The target was a thioredoxin-dependent peroxiredoxin from Opitutaceae.

Target sequence: MKTLLCLLSLLAPAWLAAEQPGLKVGETAPDFTLASSAGGSLSLKTALAQGPVALIFVRSADWCPFCRRQLEDLQTARAAIEAAGVQLIAVSYDAPATGAAAAKKLGLIYPLLADPDSKVISAYGILNHEVSGKGAGIAHPVAYILDRQGVIRAKLMRDNYRDRPESAELIAAAKALP

Starting minibinder sequence: SEEDEKLKRRLIRIFRRMMREQRQMMRNVAKDAKRGYPKGFHEVMMNKAKERYAWARAALALVLAA

Co-folded model of the target and the binder:
Amino acid sequence: MKTLLCLLSLLAPAWLAAEQPGLKVGETAPDFTLASSAGGSLSLKTALAQGPVALIFVRSADWCPFCRRQLEDLQTARAAIEAAGVQLIAVSYDAPATGAAAAKKLGLIYPLLADPDSKVISAYGILNHEVSGKGAGIAHPVAYILDRQGVIRAKLMRDNYRDRPESAELIAAAKALP
Amino acid sequence: SEEDEKLKRRLIRIFRRMMREQRQMMRNVAKDAKRGYPKGFHEVMMNKAKERYAWARAALALVLAA
Repeated sequence: MKTLLCLLSLLAPAWLAAEQPGLKVGETAPDFTLASSAGGSLSLKTALAQGPVALIFVRSADWCPFCRRQLEDLQTARAAIEAAGVQLIAVSYDAPATGAAAAKKLGLIYPLLADPDSKVISAYGILNHEVSGKGAGIAHPVAYILDRQGVIRAKLMRDNYRDRPESAELIAAAKALP
Repeated sequence: SEEDEKLKRRLIRIFRRMMREQRQMMRNVAKDAKRGYPKGFHEVMMNKAKERYAWARAALALVLAA
């Protein structure tokens, strides 16, 4: 038994103990200015001046069905999320025109921001480095709650690519802000 | 010992569960391939599931031989 446990621990793969990617609770969210699905651009600094932010990174509003479902669920819950004291903002790697068309098709009235160069995705430490081709530049999906100073107060993330945090979890995290 | 046999049974359950979960992931990846996901994405997810399945299978074989 001791030899078996030793062999298993020596052979344990890196993915078994891997930490979640991206910025952690307590870190300050990097600033950005990105094209918005609502037209023009949106600055994180300007949004934070108006209050806390729920910042949602998805892979693609265009080709990812689980991302589209999440964005629709967030639209359904939008009033409750905003009543919990946070501004709802989503980000994907989709080009501005692609993101705007997807937001219109999904009926989103909250901003979907375009990060086609994945510079913001990379600055948040959530770039998926393994996917190539059309998927090159996608984020690992994550929901952050940012306070007015831009400090991350909650990080909601799933290991399974088909799963997303429920809007109720996001609302609970928003209400836990001091 | 009795403690060793309890641990062996627990490890068998853990690795068999891991194998079942990764087989389900492989089925899910194959199903999602029909939904217009980029080819590179499916390749990455399938390779991860296969790697995790193979490791759990090898770990289970070690436990069963102990």

All structures and binding outcomes here were computed, not measured.

## Mutant 1: Gln22 and Met25

Changing binder glutamine 22 to valine and methionine 25 to lysine made predicted binding far worse. In helix 1, Gln22 had no lasting target contact, while Met25 lay against the target's Asn160 and Tyr161. The mutant could not be placed reliably. A charge beside that aromatic ring may have been costly, but valine also suits helices poorly, so neither edit could be singled out.

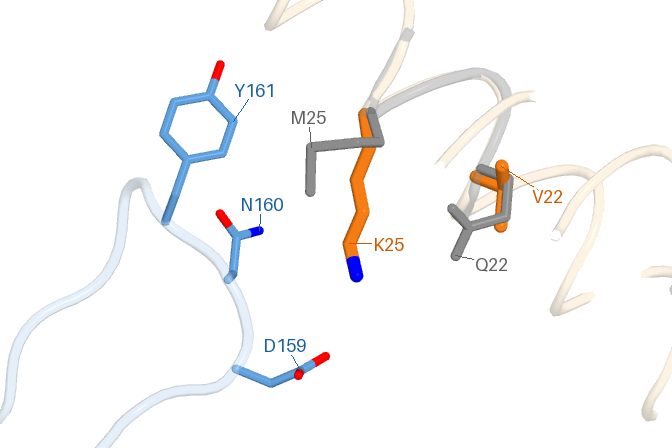
Methionine 25 to lysine and glutamine 22 to valine, overlaid on the earlier pose, with old side chains gray, new ones orange and target Asp159, Asn160 and Tyr161 blue. Here and below, any dashes link polar atoms that lie close in one sampled model; the text follows the consensus of the predictions, so the two can differ.

## Mutant 2: Asp32

With binder aspartate 32 to leucine, modelled binding strength seemed far lower than for the running best. This helix 1 aspartate had touched target Phe66, hydrogen-bonded to target Tyr161 and formed a salt bridge with target Arg162. Leucine is similar in shape but can make neither polar interaction, which probably explains why no convincing complex emerged.

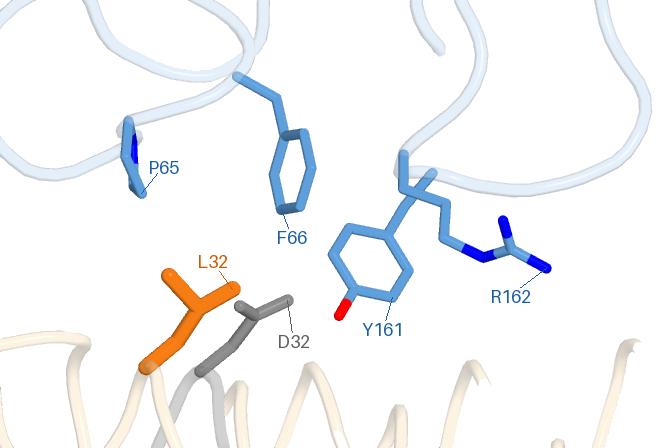
Aspartate 32 to leucine, with target Pro65, Phe66, Tyr161 and Arg162.

## Mutant 3: Gly36 and Trp55

For binder glycine 36 to leucine plus tryptophan 55 to tyrosine, expected binding deteriorated sharply. Gly36, in the loop between the helices, had only grazed target Trp63. Trp55, in helix 2, had hydrogen-bonded to the target's Leu11 backbone and rested on its Pro13, Trp15 and Leu16. The mutant's placement was uncertain. Leucine may have strained the turn, tyrosine may have fitted the tryptophan's site poorly, or both.

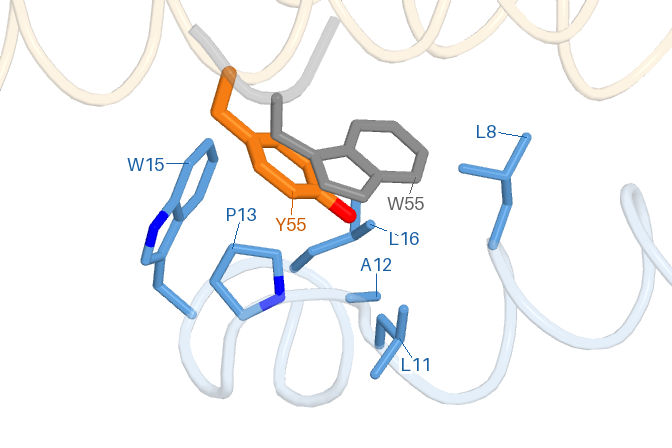
Tryptophan 55 to tyrosine, with target Leu11, Pro13, Trp15 and Leu16.

## Mutant 4: Lys31

Here binder lysine 31 to arginine kept predicted binding about steady. Either side chain put a positive charge on helix 1 close to target Arg162, so any repulsion presumably remained. The edit was not kept.

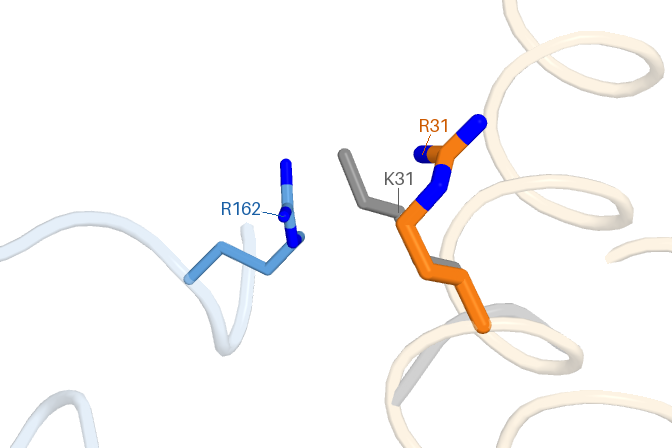
Lysine 31 to arginine, beside target Arg162.

## Mutant 5: Leu7 and Gly40

With leucine 7 to serine and glycine 40 to asparagine, the binder was predicted to be about as good as the running best. In helix 1, Ser7 still touched target Met1 but lost target Leu5. In helix 2, Asn40 settled against target Val131 and Ser132, which glycine had only brushed, and hydrogen-bonded to that serine's backbone and side chain. Binder Val44 lost target Val131. Gains and losses may have cancelled, and neither edit was retained.

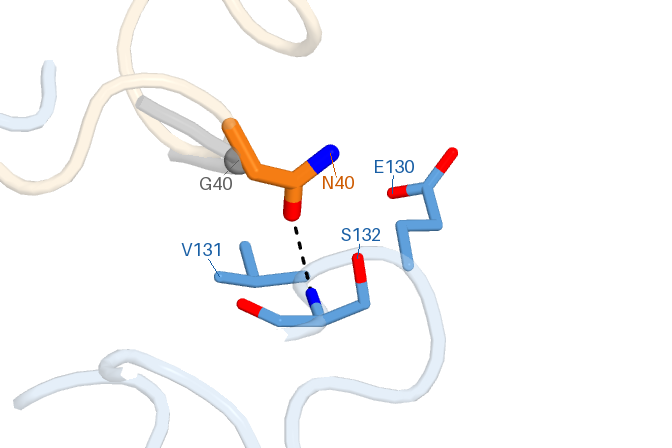
Glycine 40 to asparagine, with target Glu130, Val131 and Ser132.

## Mutant 6: Val29 and Lys31

So here was the deal with binder valine 29 to isoleucine and lysine 31 to valine: modelled binding was about the same. Ile29 met target Tyr161 as valine had. Val31 removed the positive charge near target Arg162 but formed no stable contact, suggesting that the repulsion had been minor. Both helix 1 edits were dropped.

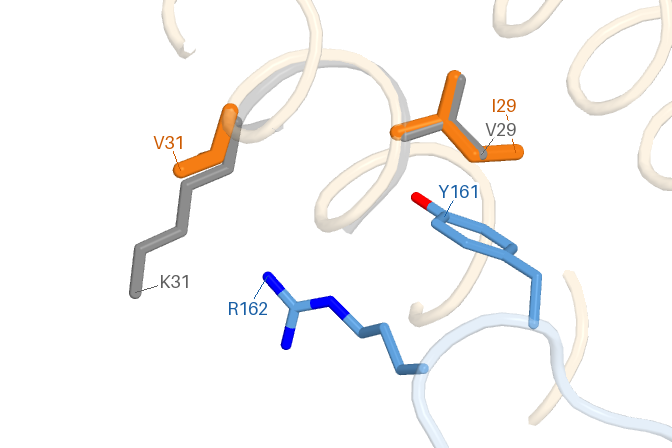
Valine 29 to isoleucine and lysine 31 to valine, with target Tyr161 and Arg162.

## Mutant 7: Tyr37

Predicted binding strength after binder tyrosine 37 to arginine was far below that of the running best. The loop tyrosine had nestled among the target's Trp63, Pro65, Phe66 and Tyr161, whereas the arginine mutant found no dependable binding position. This patch of rings probably favored a hydrophobic partner over a charge that is costly to remove from water.

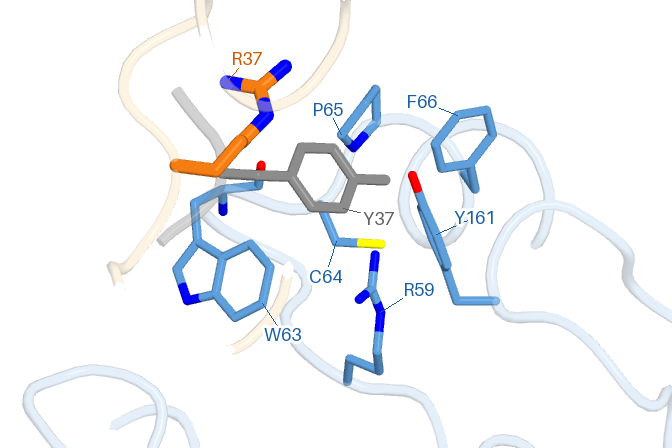
Tyrosine 37 to arginine, with target Arg59, Trp63, Pro65, Phe66 and Tyr161.

## Mutant 8: Leu62

For binder leucine 62 to alanine, computed binding persisted roughly unchanged. Late in helix 2, leucine had skimmed target Leu4 and Leu8, and alanine skimmed only Leu4. Binder Lys8 gained target Met1, while binder Met25 lost target Asn160, binder Ala66 lost target Leu4, and binder Trp55 lost its hydrogen bond. These shifts appeared tolerable, but the edit was not kept.

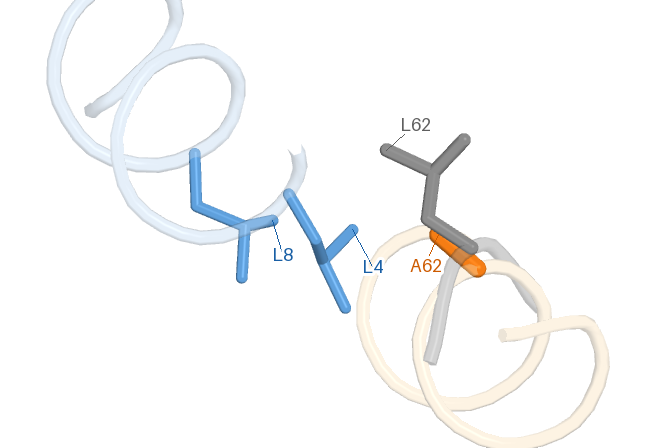
Leucine 62 to alanine, with target Leu4 and Leu8.

## Mutant 9: Asn28 and Arg52

Here binder asparagine 28 to aspartate and arginine 52 to lysine held predicted binding about level. Asp28, in helix 1, added a salt bridge to the existing contact with target Arg162. Lys52, in helix 2, leaned on target Trp15 as arginine had, and binder Pro38 lost target Gly135. The new bridge may have gained little because water competes for both charges. Neither edit carried forward.

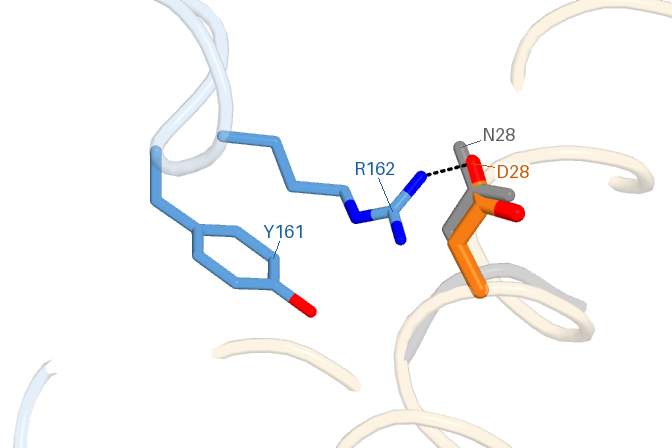
Asparagine 28 to aspartate, with target Tyr161 and Arg162.

## Mutant 10: Trp55

The tryptophan 55 to valine mutant was predicted to be a worse binder than the running best. Valine still reached the target's Trp15 but lost its Pro13, its Leu16 and the hydrogen bond to its Leu11 backbone. Contacts along the target's N-terminal helix also rearranged. Since that hydrogen bond had vanished without evident cost in mutant 8, the missing indole surface seemed the likelier cause.

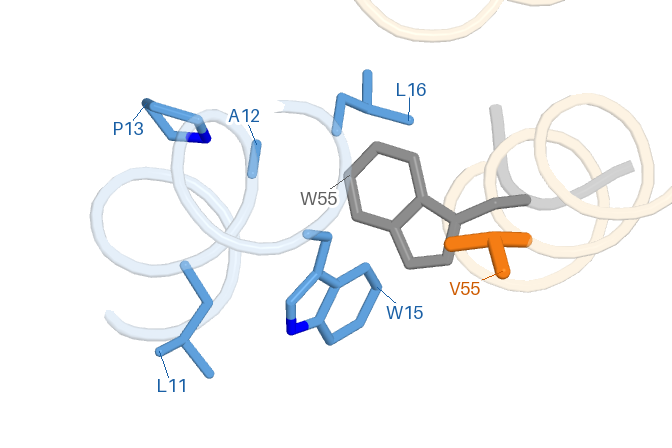
Tryptophan 55 to valine, with target Leu11, Pro13, Trp15 and Leu16.

## Mutant 11: Asp4

With aspartate 4 to glutamate, the binder was expected to bind about the same. Both acids touched target Met1 from the start of helix 1, so the extra length apparently added nothing. The starting design remained the running best.

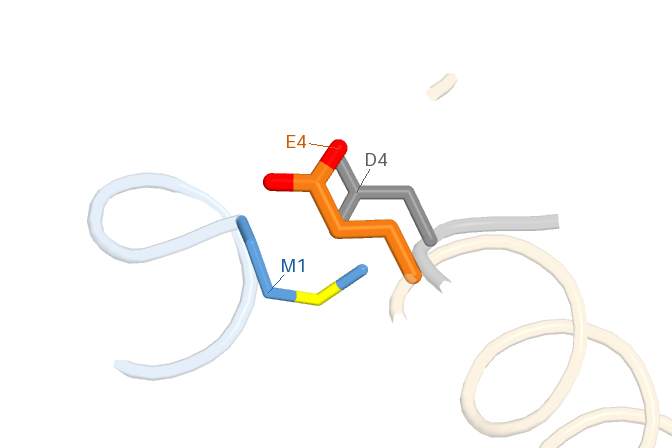
Aspartate 4 to glutamate, beside target Met1.

## Mutant 12: Tyr37

Modelled binding strength for binder tyrosine 37 to methionine was higher than for the running best. Met37 stayed on the target's Trp63 and Pro65 but gave up its Phe66 and Tyr161, and binder Pro38 lost target Gly135. The contacts alone did not explain the gain, though a flexible hydrophobic side chain may have fitted more comfortably than a rigid ring. This mutant became the running best.

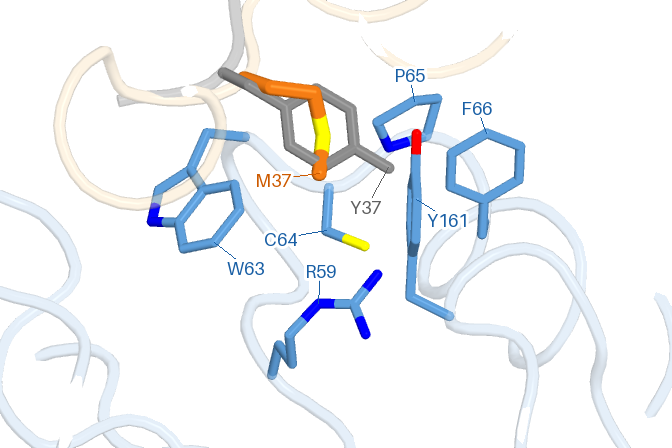
Tyrosine 37 to methionine, with target Trp63, Cys64, Pro65, Phe66 and Tyr161.

## Mutant 13: Leu7 and Pro38

For binder leucine 7 to phenylalanine plus proline 38 to valine, predicted binding deteriorated. The target partners stayed the same: Met1 and Leu5 for position 7, and Trp63 and Lys134 for position 38. Losing proline may have loosened the loop, but the bulkier phenylalanine could also have been responsible. Both edits were discarded.

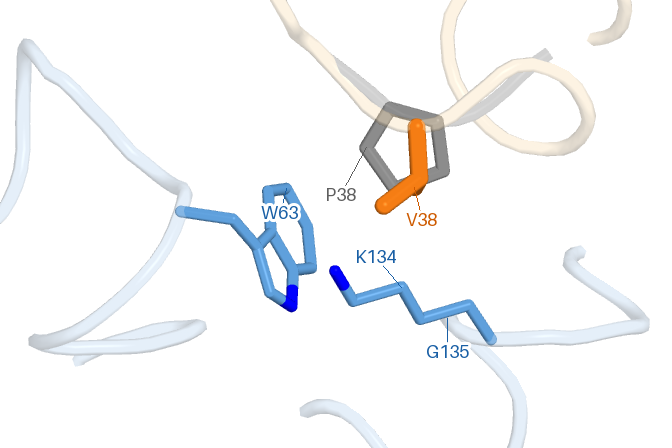
Proline 38 to valine, with target Trp63, Lys134 and Gly135.

## Mutant 14: His42 and Met45

Here binder histidine 42 to serine and methionine 45 to glutamine raised computed binding. In helix 2, position 42 had no persistent target contact before or after, and Gln45 lay against target Tyr161 as methionine had. Binder Met37 now also reached the target's Cys64, Phe66 and Tyr161, while binder Trp55 lost target Leu16. The pair may have helped seat the loop, though their contributions were not separated. Both joined Met37 in the running best.

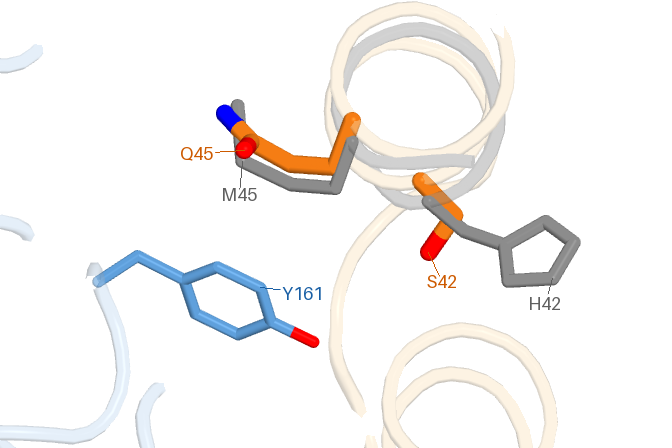
Methionine 45 to glutamine and histidine 42 to serine, with target Tyr161.

## Mutant 15: Phe15 and Leu62

With phenylalanine 15 to valine and leucine 62 to tyrosine, the binder was modelled as roughly equal to the running best. Shrinking position 15 in helix 1 removed its contact with target Leu8. Position 62, previously marginal, now rested against the target's Leu4, Leu7 and Leu8. One edit may have offset the other, and neither was kept.

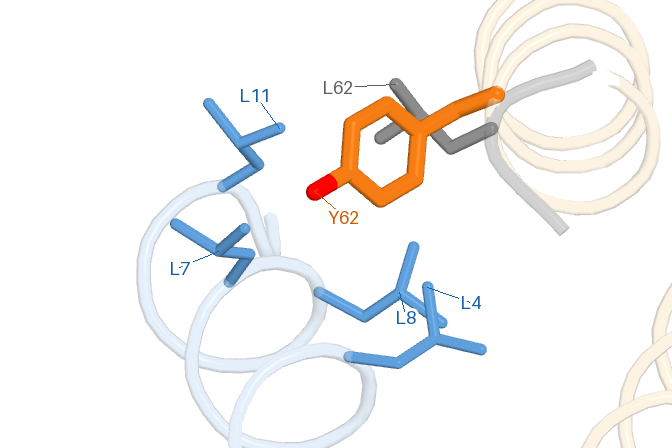
Leucine 62 to tyrosine, with target Leu4, Leu7, Leu8 and Leu11.

## Mutant 16: Met37 and Arg52

Changing binder methionine 37 to tyrosine and arginine 52 to isoleucine made predicted binding far worse. Tyr37 kept methionine's partners except target Cys64, and Ile52 touched target Leu16 as well as Trp15. Despite some new contacts elsewhere, binder Asp32 lost target Phe66, binder Val44 lost target Val131, and binder Trp55 lost its hydrogen bond. The result agreed with the earlier preference for methionine, though isoleucine may have contributed. Neither edit was retained.

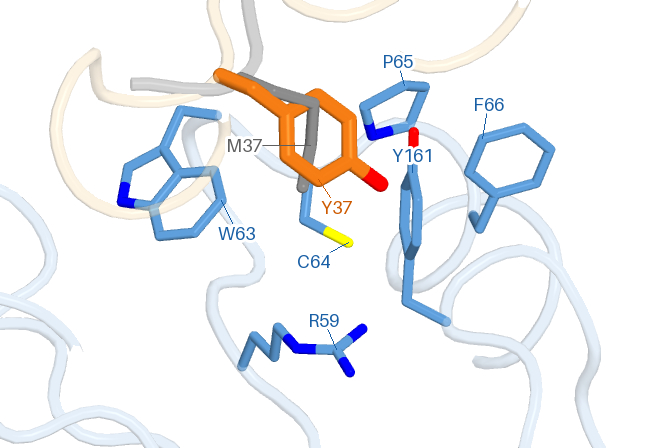
Methionine 37 to tyrosine, with target Trp63, Cys64, Pro65, Phe66 and Tyr161.

## What this target wanted

The best design overall was mutant 14, predicted to bind far better than the start. It carried tyrosine 37 to methionine, histidine 42 to serine and methionine 45 to glutamine.

Final sequence: SEEDEKLKRRLIRIFRRMMREQRQMMRNVAKDAKRGMPKGFSEVQMNKAKERYAWARAALALVLAA

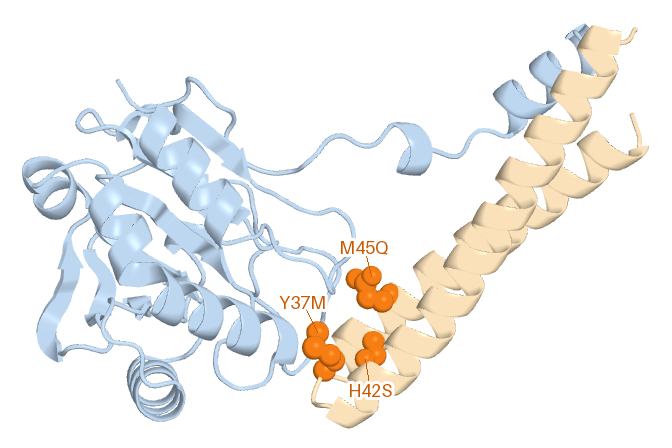
The final complex, with the target pale blue, the binder pale orange and side chains differing from the start as orange spheres.

The predictions favored an aspartate at binder position 32, paired with target Tyr161 and Arg162, and a flexible, hydrophobic methionine at 37, against the target's Trp63 to Phe66 stretch. They also favored a broad tryptophan at 55, over target Pro13 and Trp15, and binder Ser42 with Gln45 as a pair. Binder Met25, Gly36 and Pro38 looked worth preserving, although each was changed only alongside another edit. Binder Phe41, against target Val131, Ile138 and Tyr161, and binder Lys48, salt-bridged to target Glu130, also lined the interface but went untested.

The predictions argued against leucine at binder position 32, arginine at 37 and a small side chain such as valine at 55. Mutants with extra polar bonds from positions 28 or 40 brought no net predicted gain, so fit at the main sites appeared to matter more than adding contacts.